These notes follow a designed minibinder through a series of changes and ask, at each one, what the target's surface seemed to reward. The target is a MATH domain-containing protein from Brassicaceae, and the chain shown may be only one domain of it.

Target sequence: MKMSRLFKKHPDIAVNFKPKNQLVKTTYMTILLHLIETLKKPPHSISETEVWIAGNELIELTEAGFKLDWLKTKLQKKKTVSDIIELNKKWNSEQV

Starting binder sequence: MSRKEELYKVVEKLVGDDEEEVELYKDAVDILVSDKPEKNIRKALKILKKIKEKDGVSPFVVLKALGVGDEKFYKKIFKKLN

Here is the predicted structure of the unmutated complex.
Amino acid sequence: MKMSRLFKKHPDIAVNFKPKNQLVKTTYMTILLHLIETLKKPPHSISETEVWIAGNELIELTEAGFKLDWLKTKLQKKKTVSDIIELNKKWNSEQV
Amino acid sequence: MSRKEELYKVVEKLVGDDEEEVELYKDAVDILVSDKPEKNIRKALKILKKIKEKDGVSPFVVLKALGVGDEKFYKKIFKKLN
Repeated sequence: MKMSRLFKKHPDIAVNFKPKNQLVKTTYMTILLHLIETLKKPPHSISETEVWIAGNELIELTEAGFKLDWLKTKLQKKKTVSDIIELNKKWNSEQV
Repeated sequence: MSRKEELYKVVEKLVGDDEEEVELYKDAVDILVSDKPEKNIRKALKILKKIKEKDGVSPFVVLKALGVGDEKFYKKIFKKLN
């Protein structure tokens, strides 16, 4: 996803983001895009580790001033579906 | 050009004119792109904490900025900071 498309959908996403230097700015933007790409994956494709990393990325971005309530909702849904999928895998392997 | 030399140039270009700040990022690069960075985790954490004090940037973000470490290393660093 390109940053311009993201800002069109969420025009106030970065209004409170005030980075100290260009390295910080570039890095947070990269983390934001990485988080969005992770949450685009189907729930079956997302590992437990990827969910944990996405959760930490969301925390860091939120503390940096990004308005990401819509991503928080997506992460919670992905976490819930991932948990259900793992429970079903355990159920199926125990009955074989 | 080595990965360390490339990262030094990125740091110099993007961090700016504060020599102390630039040296902190370079010190982090020295440890994090070494052969076995996990052997110097305590030293890495010291430097990363100084960067947080100076820039307000968490160690997780610095690791991502430098593109170094794997998931196991990130988990070790993150757990020791929390």

The binder is a small bundle of five helices. In the starting design, helix 1 lay beside the target's Gln22 and Leu23, with Leu14 pairing backbone to backbone with both and Val15 resting on Leu23. Tyr25 of helix 2 also covered Leu23. Helix 4 ran through the middle: Val61 sat against the target's Thr27, Tyr28, Ile31 and Glu60, with Phe60, Lys64 and Ala65 around it. Helix 5 reached the target's Trp52 and Asn56 through Phe78, and Thr49 and Ile53 through Glu71.

The structures are computer models, and each effect was read from how a structure predictor scored the interface, not from an experiment. At each step, replacements were made on the running best, which changed only when the prediction improved.

Step 1 combined Leu14→Phe, Val15→Asn, Asp55→Glu and Lys75→Gly. On this prediction, the set would make binding much weaker, so the starting design remained the running best. Leu14 and Val15 had met the target at Gln22 and Leu23, Lys75 had bonded to Thr49 and lain on Trp52, and Asp55 had made only slight contact with Lys20 and Asn21. The model could not place the variant with confidence, so its new contacts cannot be read. Polar asparagine facing greasy Leu23 is one plausible cause among four changes.

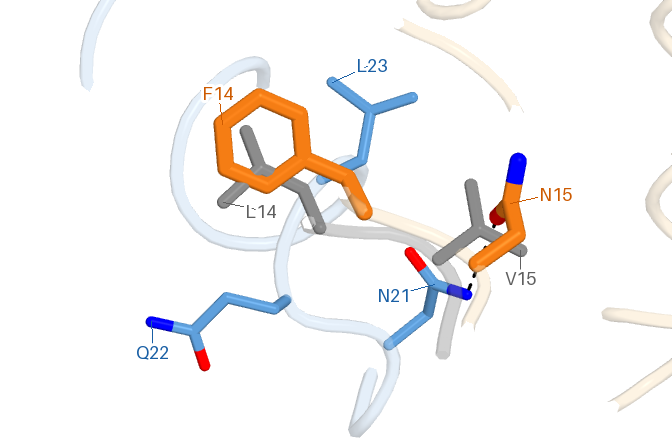
Close-up of Leu14→Phe and Val15→Asn with the target's Asn21, Gln22 and Leu23; the old side chains are gray, the new ones orange and the target's residues blue. In every panel, a dashed line is a polar contact in that particular model; the text follows the consensus of the predictions, so the two can differ.

Step 2 was a single replacement in helix 4, Phe60→Tyr. The predicted grip of the Phe60→Tyr variant on the target tightened, and it became the running best. Phe60 had rested on the target's Glu57 alone. Tyr60 touched Ile31 as well and hydrogen-bonded to Glu57. The likely reason is that tyrosine keeps the aromatic ring and adds a polar hydroxyl, which suits an acidic neighbor. Two small costs came along: Val61 lost its contact with Glu60, and the binder's Glu71 now sat near the target's Glu50, like charge facing like.

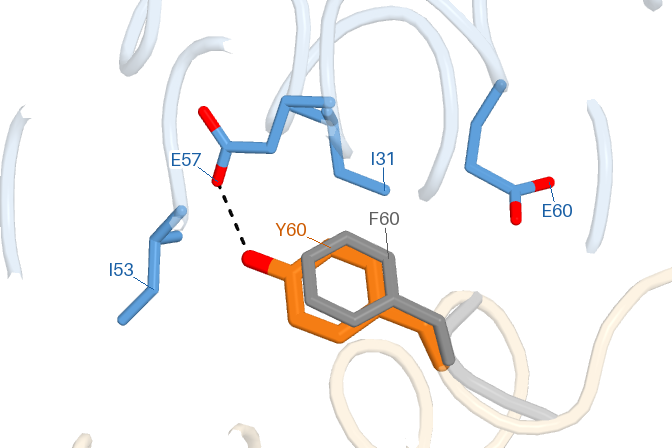
Close-up of Phe60→Tyr with the target's Ile31, Ile53, Glu57 and Glu60.

Step 3 returned to the same position with Tyr60→His. Tyr60→His was predicted to be unfavorable for binding, and the running best kept its tyrosine. His60 gave up Ile31 and the bond to Glu57, resting on Glu60 instead. Asp55 gained a bond to the target's Asn21, and the Glu71–Glu50 charge clash eased, yet neither made up the difference. Histidine's smaller, more polar ring probably served Ile31 less well.

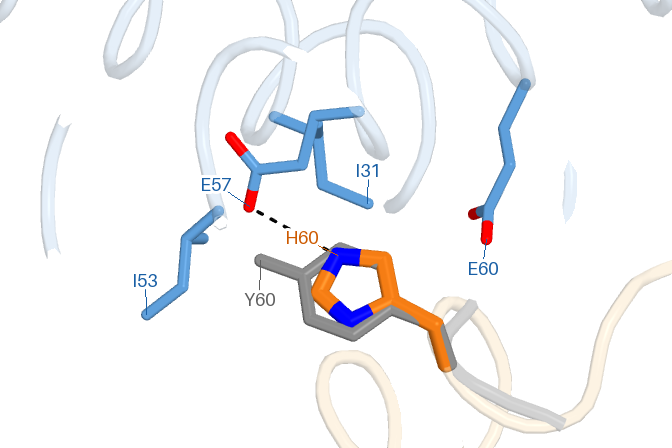
Close-up of Tyr60→His with the target's Ile31, Ile53, Glu57 and Glu60.

Step 4 moved to helix 2, with Ala28→Leu. Carrying Ala28→Leu, the binder was probably a weaker binder than the running best, so the replacement was dropped. Neither side chain touched the target. What changed lay elsewhere: Glu21 lost its bond to the target's Asn21, and Glu71 lost Thr49 along with its closeness to Glu50. The larger leucine may have disturbed the binder's own packing, though the contacts do not prove it.

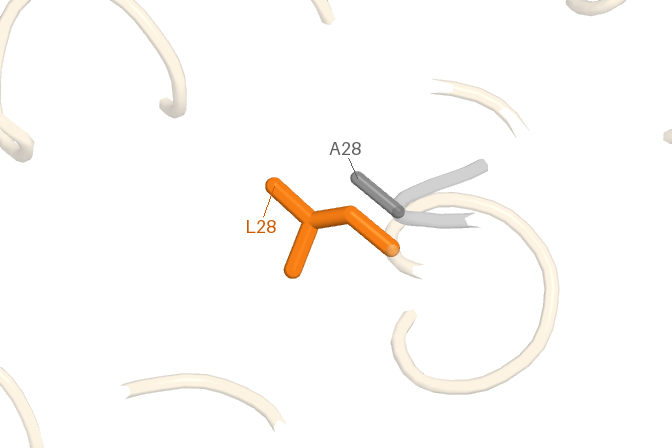
Close-up of Ala28→Leu, where no target residue is close enough to be drawn.

Step 5 joined Glu21→Phe, Asp55→Ile and Ala65→Leu. In the model, the set appeared to have no effect on binding to the target, and the running best stood. Phe21 lost the bond to Asn21, and Ile55 lost the faint contact with the Lys20–Asn21 loop. Leu65 still covered Leu23 and Thr27, as alanine had. The whole pose shifted, and Leu14 lost its backbone pairing with Gln22 and Leu23. Why these losses cost nothing overall is not clear from the contacts.

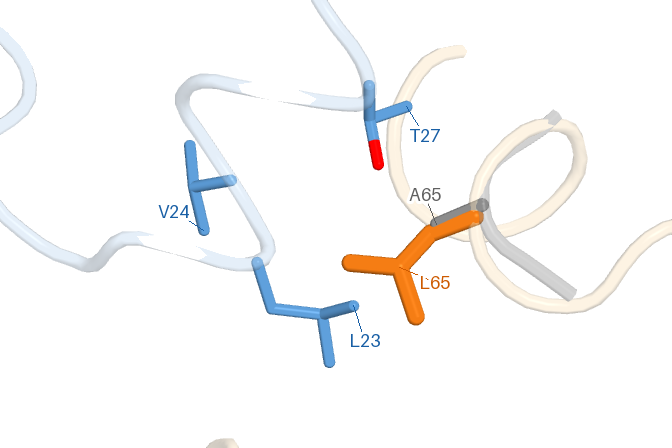
Close-up of Ala65→Leu with the target's Leu23, Val24 and Thr27.

Step 6 brought together Leu14→Ile, Val61→Ala, Tyr74→Ala and Lys75→Leu. Within the binding region of the binder, this set was predicted to disfavor binding strongly, and it was not kept. Before the change, Val61 filled the space by Thr27, Tyr28 and Ile31, Tyr74 touched Ile53, and Lys75 lay on Trp52. The variant had no trustworthy pose. Trimming Val61 to alanine removes nonpolar surface from the center, a possible contributor that the set cannot isolate.

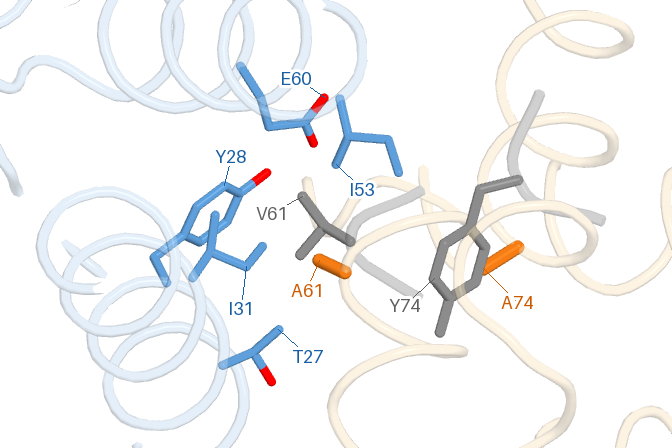
Close-up of Val61→Ala and Tyr74→Ala with the target's Thr27, Tyr28, Ile31, Ile53 and Glu60.

Step 7 tried Tyr60→Phe, Val68→Pro, Glu71→Lys and Phe78→Glu. On this prediction, the set would make binding weaker, and the running best was unchanged. Phe60 lost the bond to Glu57 and moved onto Glu60. Lys71 let go of Thr49 and Ile53, while Glu78 kept only a trace of Trp52 and none of Asn56. Lys75 also left Trp52, although Tyr25 gained a bond to Asn21. Val68 had never touched the target, nor did Pro68. A charged glutamate is a poor match for the aromatic face of Trp52, which may account for part of the loss.

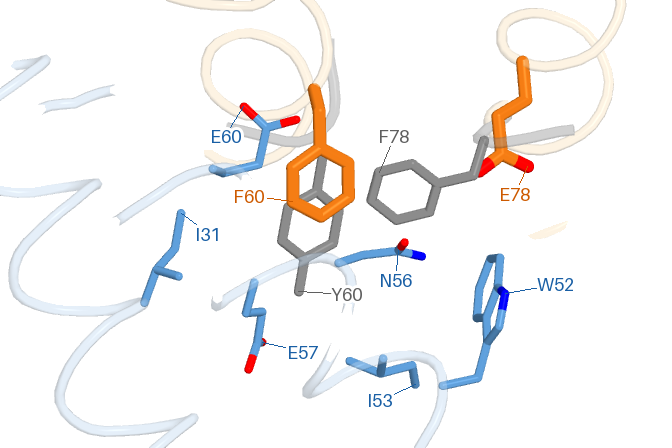
Close-up of Tyr60→Phe and Phe78→Glu with the target's Ile31, Trp52, Ile53, Asn56, Glu57 and Glu60.

Step 8 combined Val15→Asn, Lys64→Pro, Ala65→Ile and Lys75→Tyr. The grip of this variant on the target was predicted to loosen greatly, and it was set aside. The four original residues had covered Leu23, Ile31, Thr27 and Trp52 between them. No reliable placement emerged for their substitutes. Proline fits poorly inside a helix, so Lys64→Pro may have bent helix 4, but the other three changes remain suspects too.

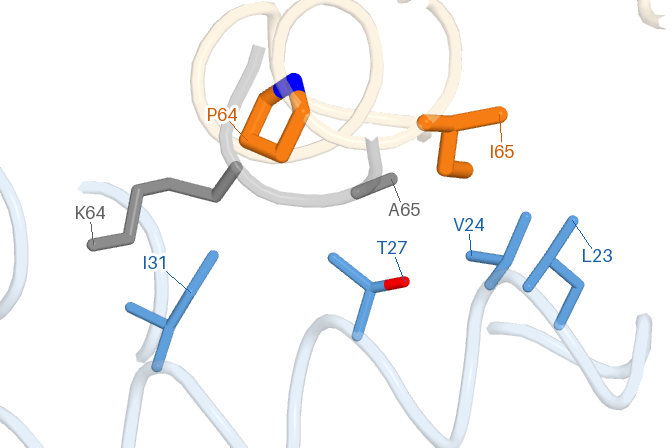
Close-up of Ala65→Ile and Lys64→Pro with the target's Leu23, Val24, Thr27 and Ile31.

Step 9 made four replacements: Tyr60→Met, Val61→Leu, Tyr74→Arg and Phe78→Glu. Together they were predicted to be neutral for binding, so the running best stayed. Met60 and Arg74 had no steady contact with the target. Leu61 kept Tyr28 and Ile31, lost Thr27 and gained Glu60, while Glu78 sat near that same Glu60, an unhelpful pairing of charges. The pose shifted: Ser58 lost its bond to Glu60 and Lys64 left Ile31, but Asp55 bonded to Asn21 and touched Val24, and Val57 moved from Val24 to Pro19. The new loop contacts may have offset the losses.

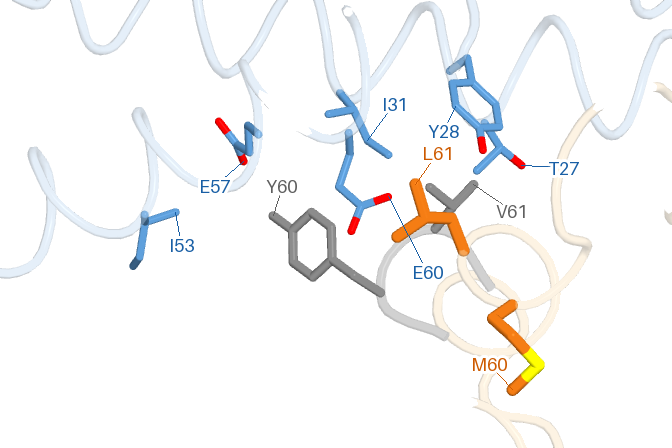
Close-up of Val61→Leu and Tyr60→Met with the target's Thr27, Tyr28, Ile31, Ile53, Glu57 and Glu60.

Step 10 took Ser34→Lys, Asp55→Pro and Val61→Phe. Carrying all three, the binder was probably a much weaker binder than the running best, which therefore stood. Ser34 had been clear of the target, Asp55 had hovered by Lys20 and Asn21, and Val61 had nestled among Thr27, Tyr28 and Ile31. The model gave no dependable pose. Phenylalanine may simply be too large for the space valine filled, though proline in helix 3 could also be to blame.

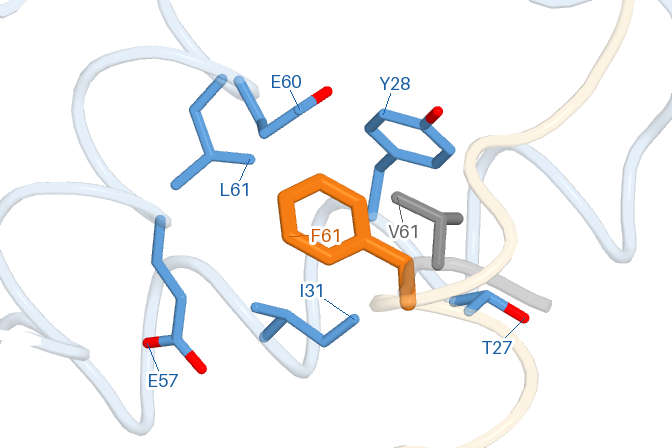
Close-up of Val61→Phe with the target's Thr27, Tyr28, Ile31, Glu57, Glu60 and Leu61.

Step 11 tested Ala65→Val alone. Ala65→Val appeared, in the model, to impair binding to the target, and alanine was retained. Val65 touched the same Leu23 and Thr27 as before. The difference showed in helix 1, where Leu14 lost its backbone pairing with Gln22 and Leu23 and its contact with Gln22, gaining only a backbone bond to Asn21. Added bulk may have nudged the helices apart. Still, the step 5 set lost the same pairing without a predicted penalty, so this is only a partial account.

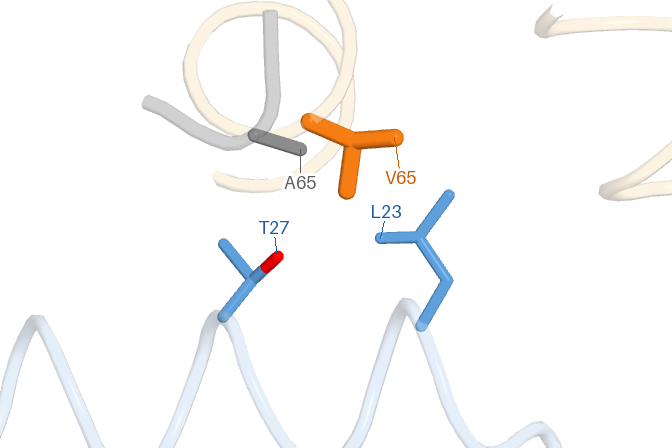
Close-up of Ala65→Val with the target's Leu23 and Thr27.

Step 12 grouped Val15→Ile, Val61→Ser, Lys64→Pro and Glu71→Leu. Within the binding region of the binder, the group was predicted to disfavor binding strongly, and nothing was carried forward. It altered residues that had met Leu23, the Thr27–Tyr28–Ile31 patch, and Thr49 with Ile53. The variant could not be placed with confidence. Small, polar serine is a weak substitute for valine at a greasy patch, and proline again interrupted helix 4; either could have contributed.

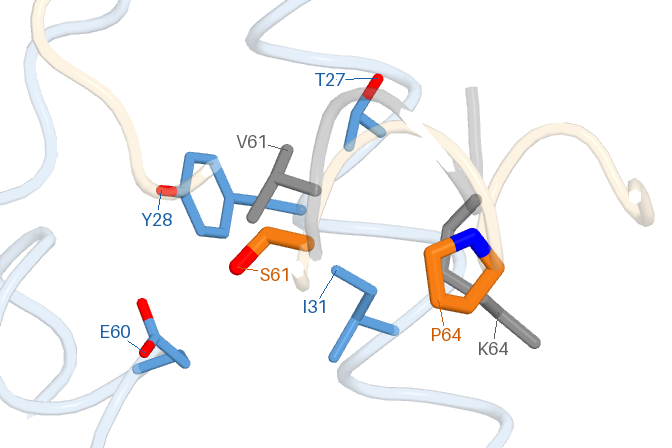
Close-up of Val61→Ser and Lys64→Pro with the target's Thr27, Tyr28, Ile31 and Glu60.

Step 13 combined Tyr25→Arg, Val61→Phe, Ala65→Arg and Lys75→Tyr. On this prediction, the set would make binding much weaker, and the running best held. Tyr25 and Ala65 had both covered Leu23, Val61 had filled the central patch, and Lys75 had lain on Trp52. Again, no pose could be trusted. Two charged arginines aimed at nonpolar Leu23 offer a reasonable explanation, but not an isolated one.

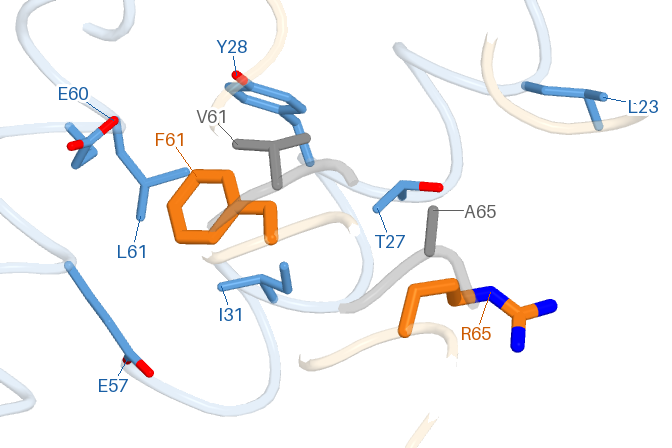
Close-up of Val61→Phe and Ala65→Arg with the target's Leu23, Thr27, Tyr28, Ile31, Glu57, Glu60 and Leu61.

Step 14 used Val15→Ser, Val57→Tyr and Ala65→Tyr. The variant's grip on the target was predicted to loosen greatly, so it was not adopted. Val15 and Ala65 had met Leu23, and Val57, in the loop before helix 4, had met Val24. The new contacts were not resolved. Two bulky tyrosines replacing small residues could have crowded the interface.

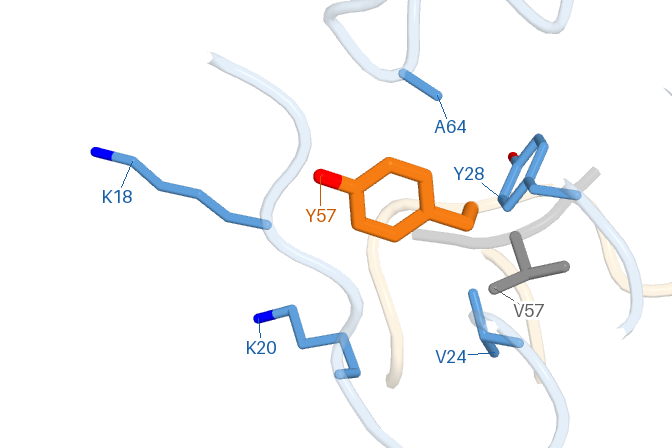
Close-up of Val57→Tyr, laid onto the earlier design's pose, with the target's Lys18, Lys20, Val24, Tyr28 and Ala64.

Step 15 brought in Val10→Trp, Leu14→Val, Ser58→His and Val61→Leu. The set was predicted to be highly unfavorable for binding, and the running best did not change. Yet several contacts looked sound: Trp10 and Val14 both met Leu23 and Thr26, His58 kept the bond to Glu60, and Leu61 held Tyr28 and Ile31. Against that, Val14 lost the backbone pairing, Glu21 lost Asn21, and Tyr60 lost Glu57 altogether. These losses hardly explain so large a drop.

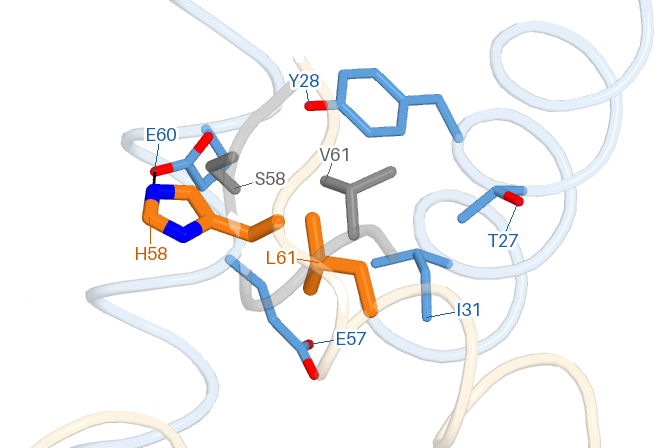
Close-up of Val61→Leu and Ser58→His with the target's Thr27, Tyr28, Ile31, Glu57 and Glu60.

Step 16 made Lys13→Glu, Leu14→Lys, Gly69→Asn and Phe78→Met. Carrying these four, the binder was probably a stronger binder than the running best, and took its place. Lys14 kept both the backbone pairing and the contacts with Gln22 and Leu23. Met78 held Trp52 but not Asn56. Nearby, Tyr74 gained Trp52 and a bond to Asn56, and Lys75 bonded to Thr49. Residues 13 and 69 did not touch the target before or after. Flexible, nonpolar methionine may have left room for these neighbors, but the credit belongs to the set.

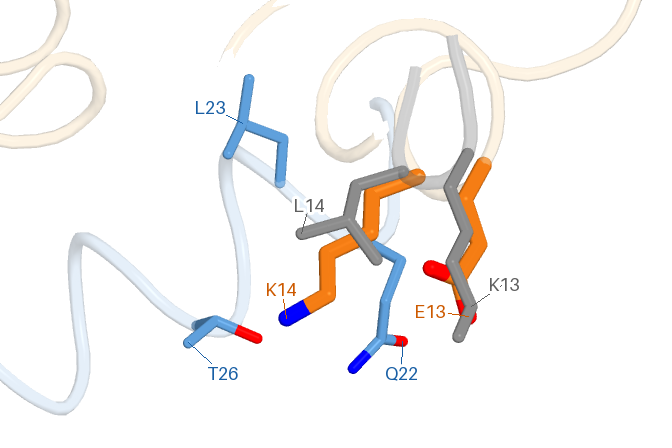
Close-up of Leu14→Lys and Lys13→Glu with the target's Gln22, Leu23 and Thr26.

Step 17 was Glu21→Lys by itself, in helix 2. Glu21→Lys appeared, in the model, to have no effect on binding to the target, and the running best kept glutamate. Lys21 lost the bond to Asn21, Val57 lost Val24, and Lys75 lost Thr49. The bond at position 21 was evidently not worth much in the prediction, perhaps because it lay at the edge.

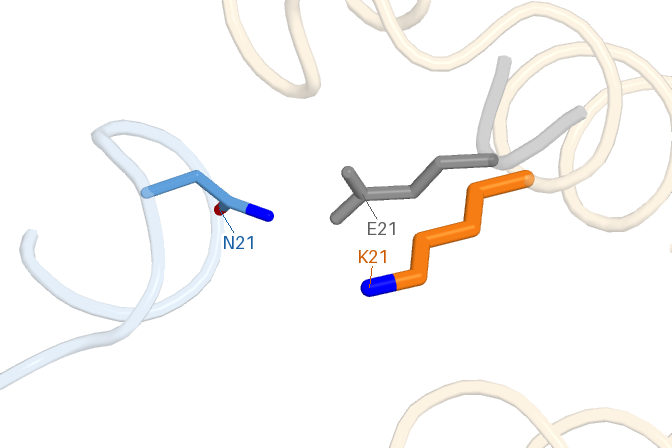
Close-up of Glu21→Lys with the target's Asn21.

Step 18 paired two reversals, Glu13→Lys and Lys14→Leu, with Tyr60→Met and Met78→Leu. Within the binding region of the binder, the set was predicted to disfavor binding, and it was dropped. Leu14 and Leu78 kept the contacts of the residues they replaced. Met60 touched Asn56, Glu57 and Glu60 but lost Ile31 and the bond to Glu57, since methionine has no hydroxyl to offer. Tyr74 and Lys75 also lost the contacts gained in step 16.

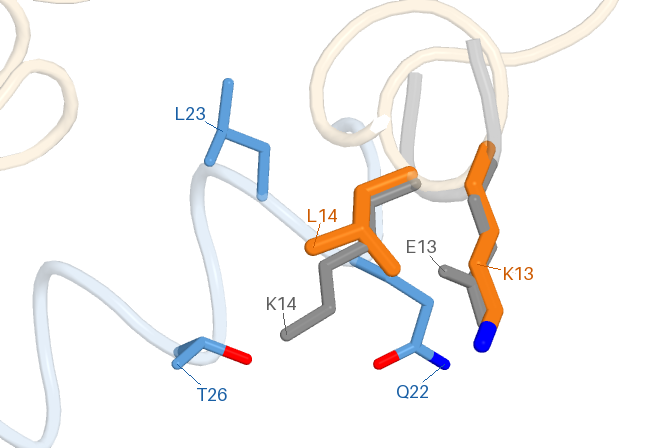
Close-up of Lys14→Leu and Glu13→Lys with the target's Gln22, Leu23 and Thr26.

Step 19 joined Lys9→Glu, Glu21→Lys and Tyr74→Val. On this prediction, the set would make binding stronger, and it became the running best. That came despite clear losses: Val74 no longer reached Trp52 or Asn56, Lys21 lost Asn21, and Lys75 lost its bond to Thr49. In return, Asp55 made a backbone bond to Lys20, Val57 met Lys20, and Tyr60 added Glu60. Since Glu21→Lys alone had been neutral, the gain probably needed one or both of the others. Residue 9 touched nothing, so its part is unexplained.

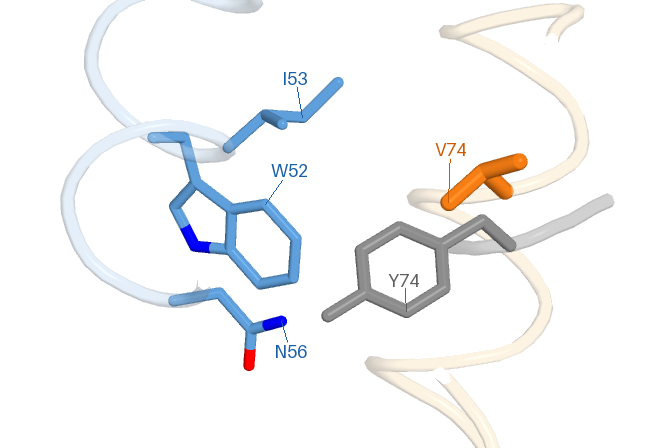
Close-up of Tyr74→Val with the target's Trp52, Ile53 and Asn56.

The step 19 design was the best overall, with predicted binding far stronger than the start's.

Final binder sequence: MSRKEELYEVVEEKVGDDEEKVELYKDAVDILVSDKPEKNIRKALKILKKIKEKDGVSPYVVLKALGVNDEKFVKKIMKKLN

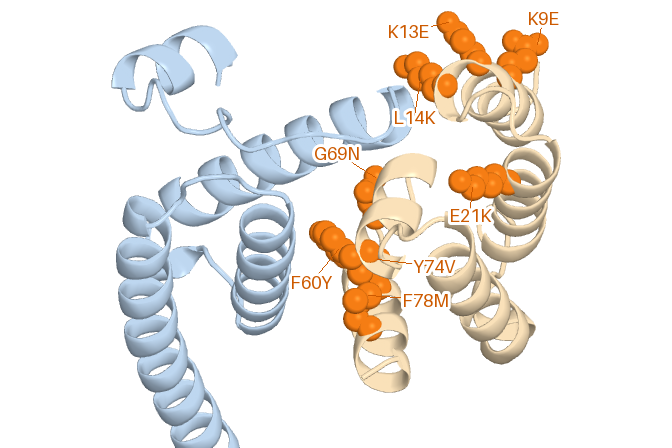
The whole final complex, with the target in pale blue, the binder in pale orange and the side chains that differ from the start as orange spheres.

What, then, does this target want from a binder? The predictions favor a snug, mostly nonpolar center flanked by a few polar contacts. At position 60, they favor tyrosine: its ring meets Ile31 and its hydroxyl suits the acidic Glu57 and Glu60. Phenylalanine and histidine each did worse in single comparisons. At 61, valine fits the Thr27–Tyr28–Ile31 patch; alanine, serine and phenylalanine appeared only in sets that failed badly, and leucine gave mixed results. At 65, small alanine is the safest choice beside Leu23 and Thr27, since valine alone hurt, though leucine was tolerated in one set.

Around Leu23, valine at 15 and tyrosine at 25 are worth keeping, though their replacements were never tested alone. Position 14 accepts lysine or leucine. Near Trp52, a nonpolar side chain at 78 seems sensible, with methionine part of an improved set; glutamate there was neutral in one set and worse in another. Lysine at 75 is best left alone, as every set that changed it fell sharply. Position 21 tolerates either charge, and 74 does not need its tyrosine. Avoid proline at 64, bulk at 28 and, more tentatively, bulk at 57. Where changes came together, these are leads to test one at a time.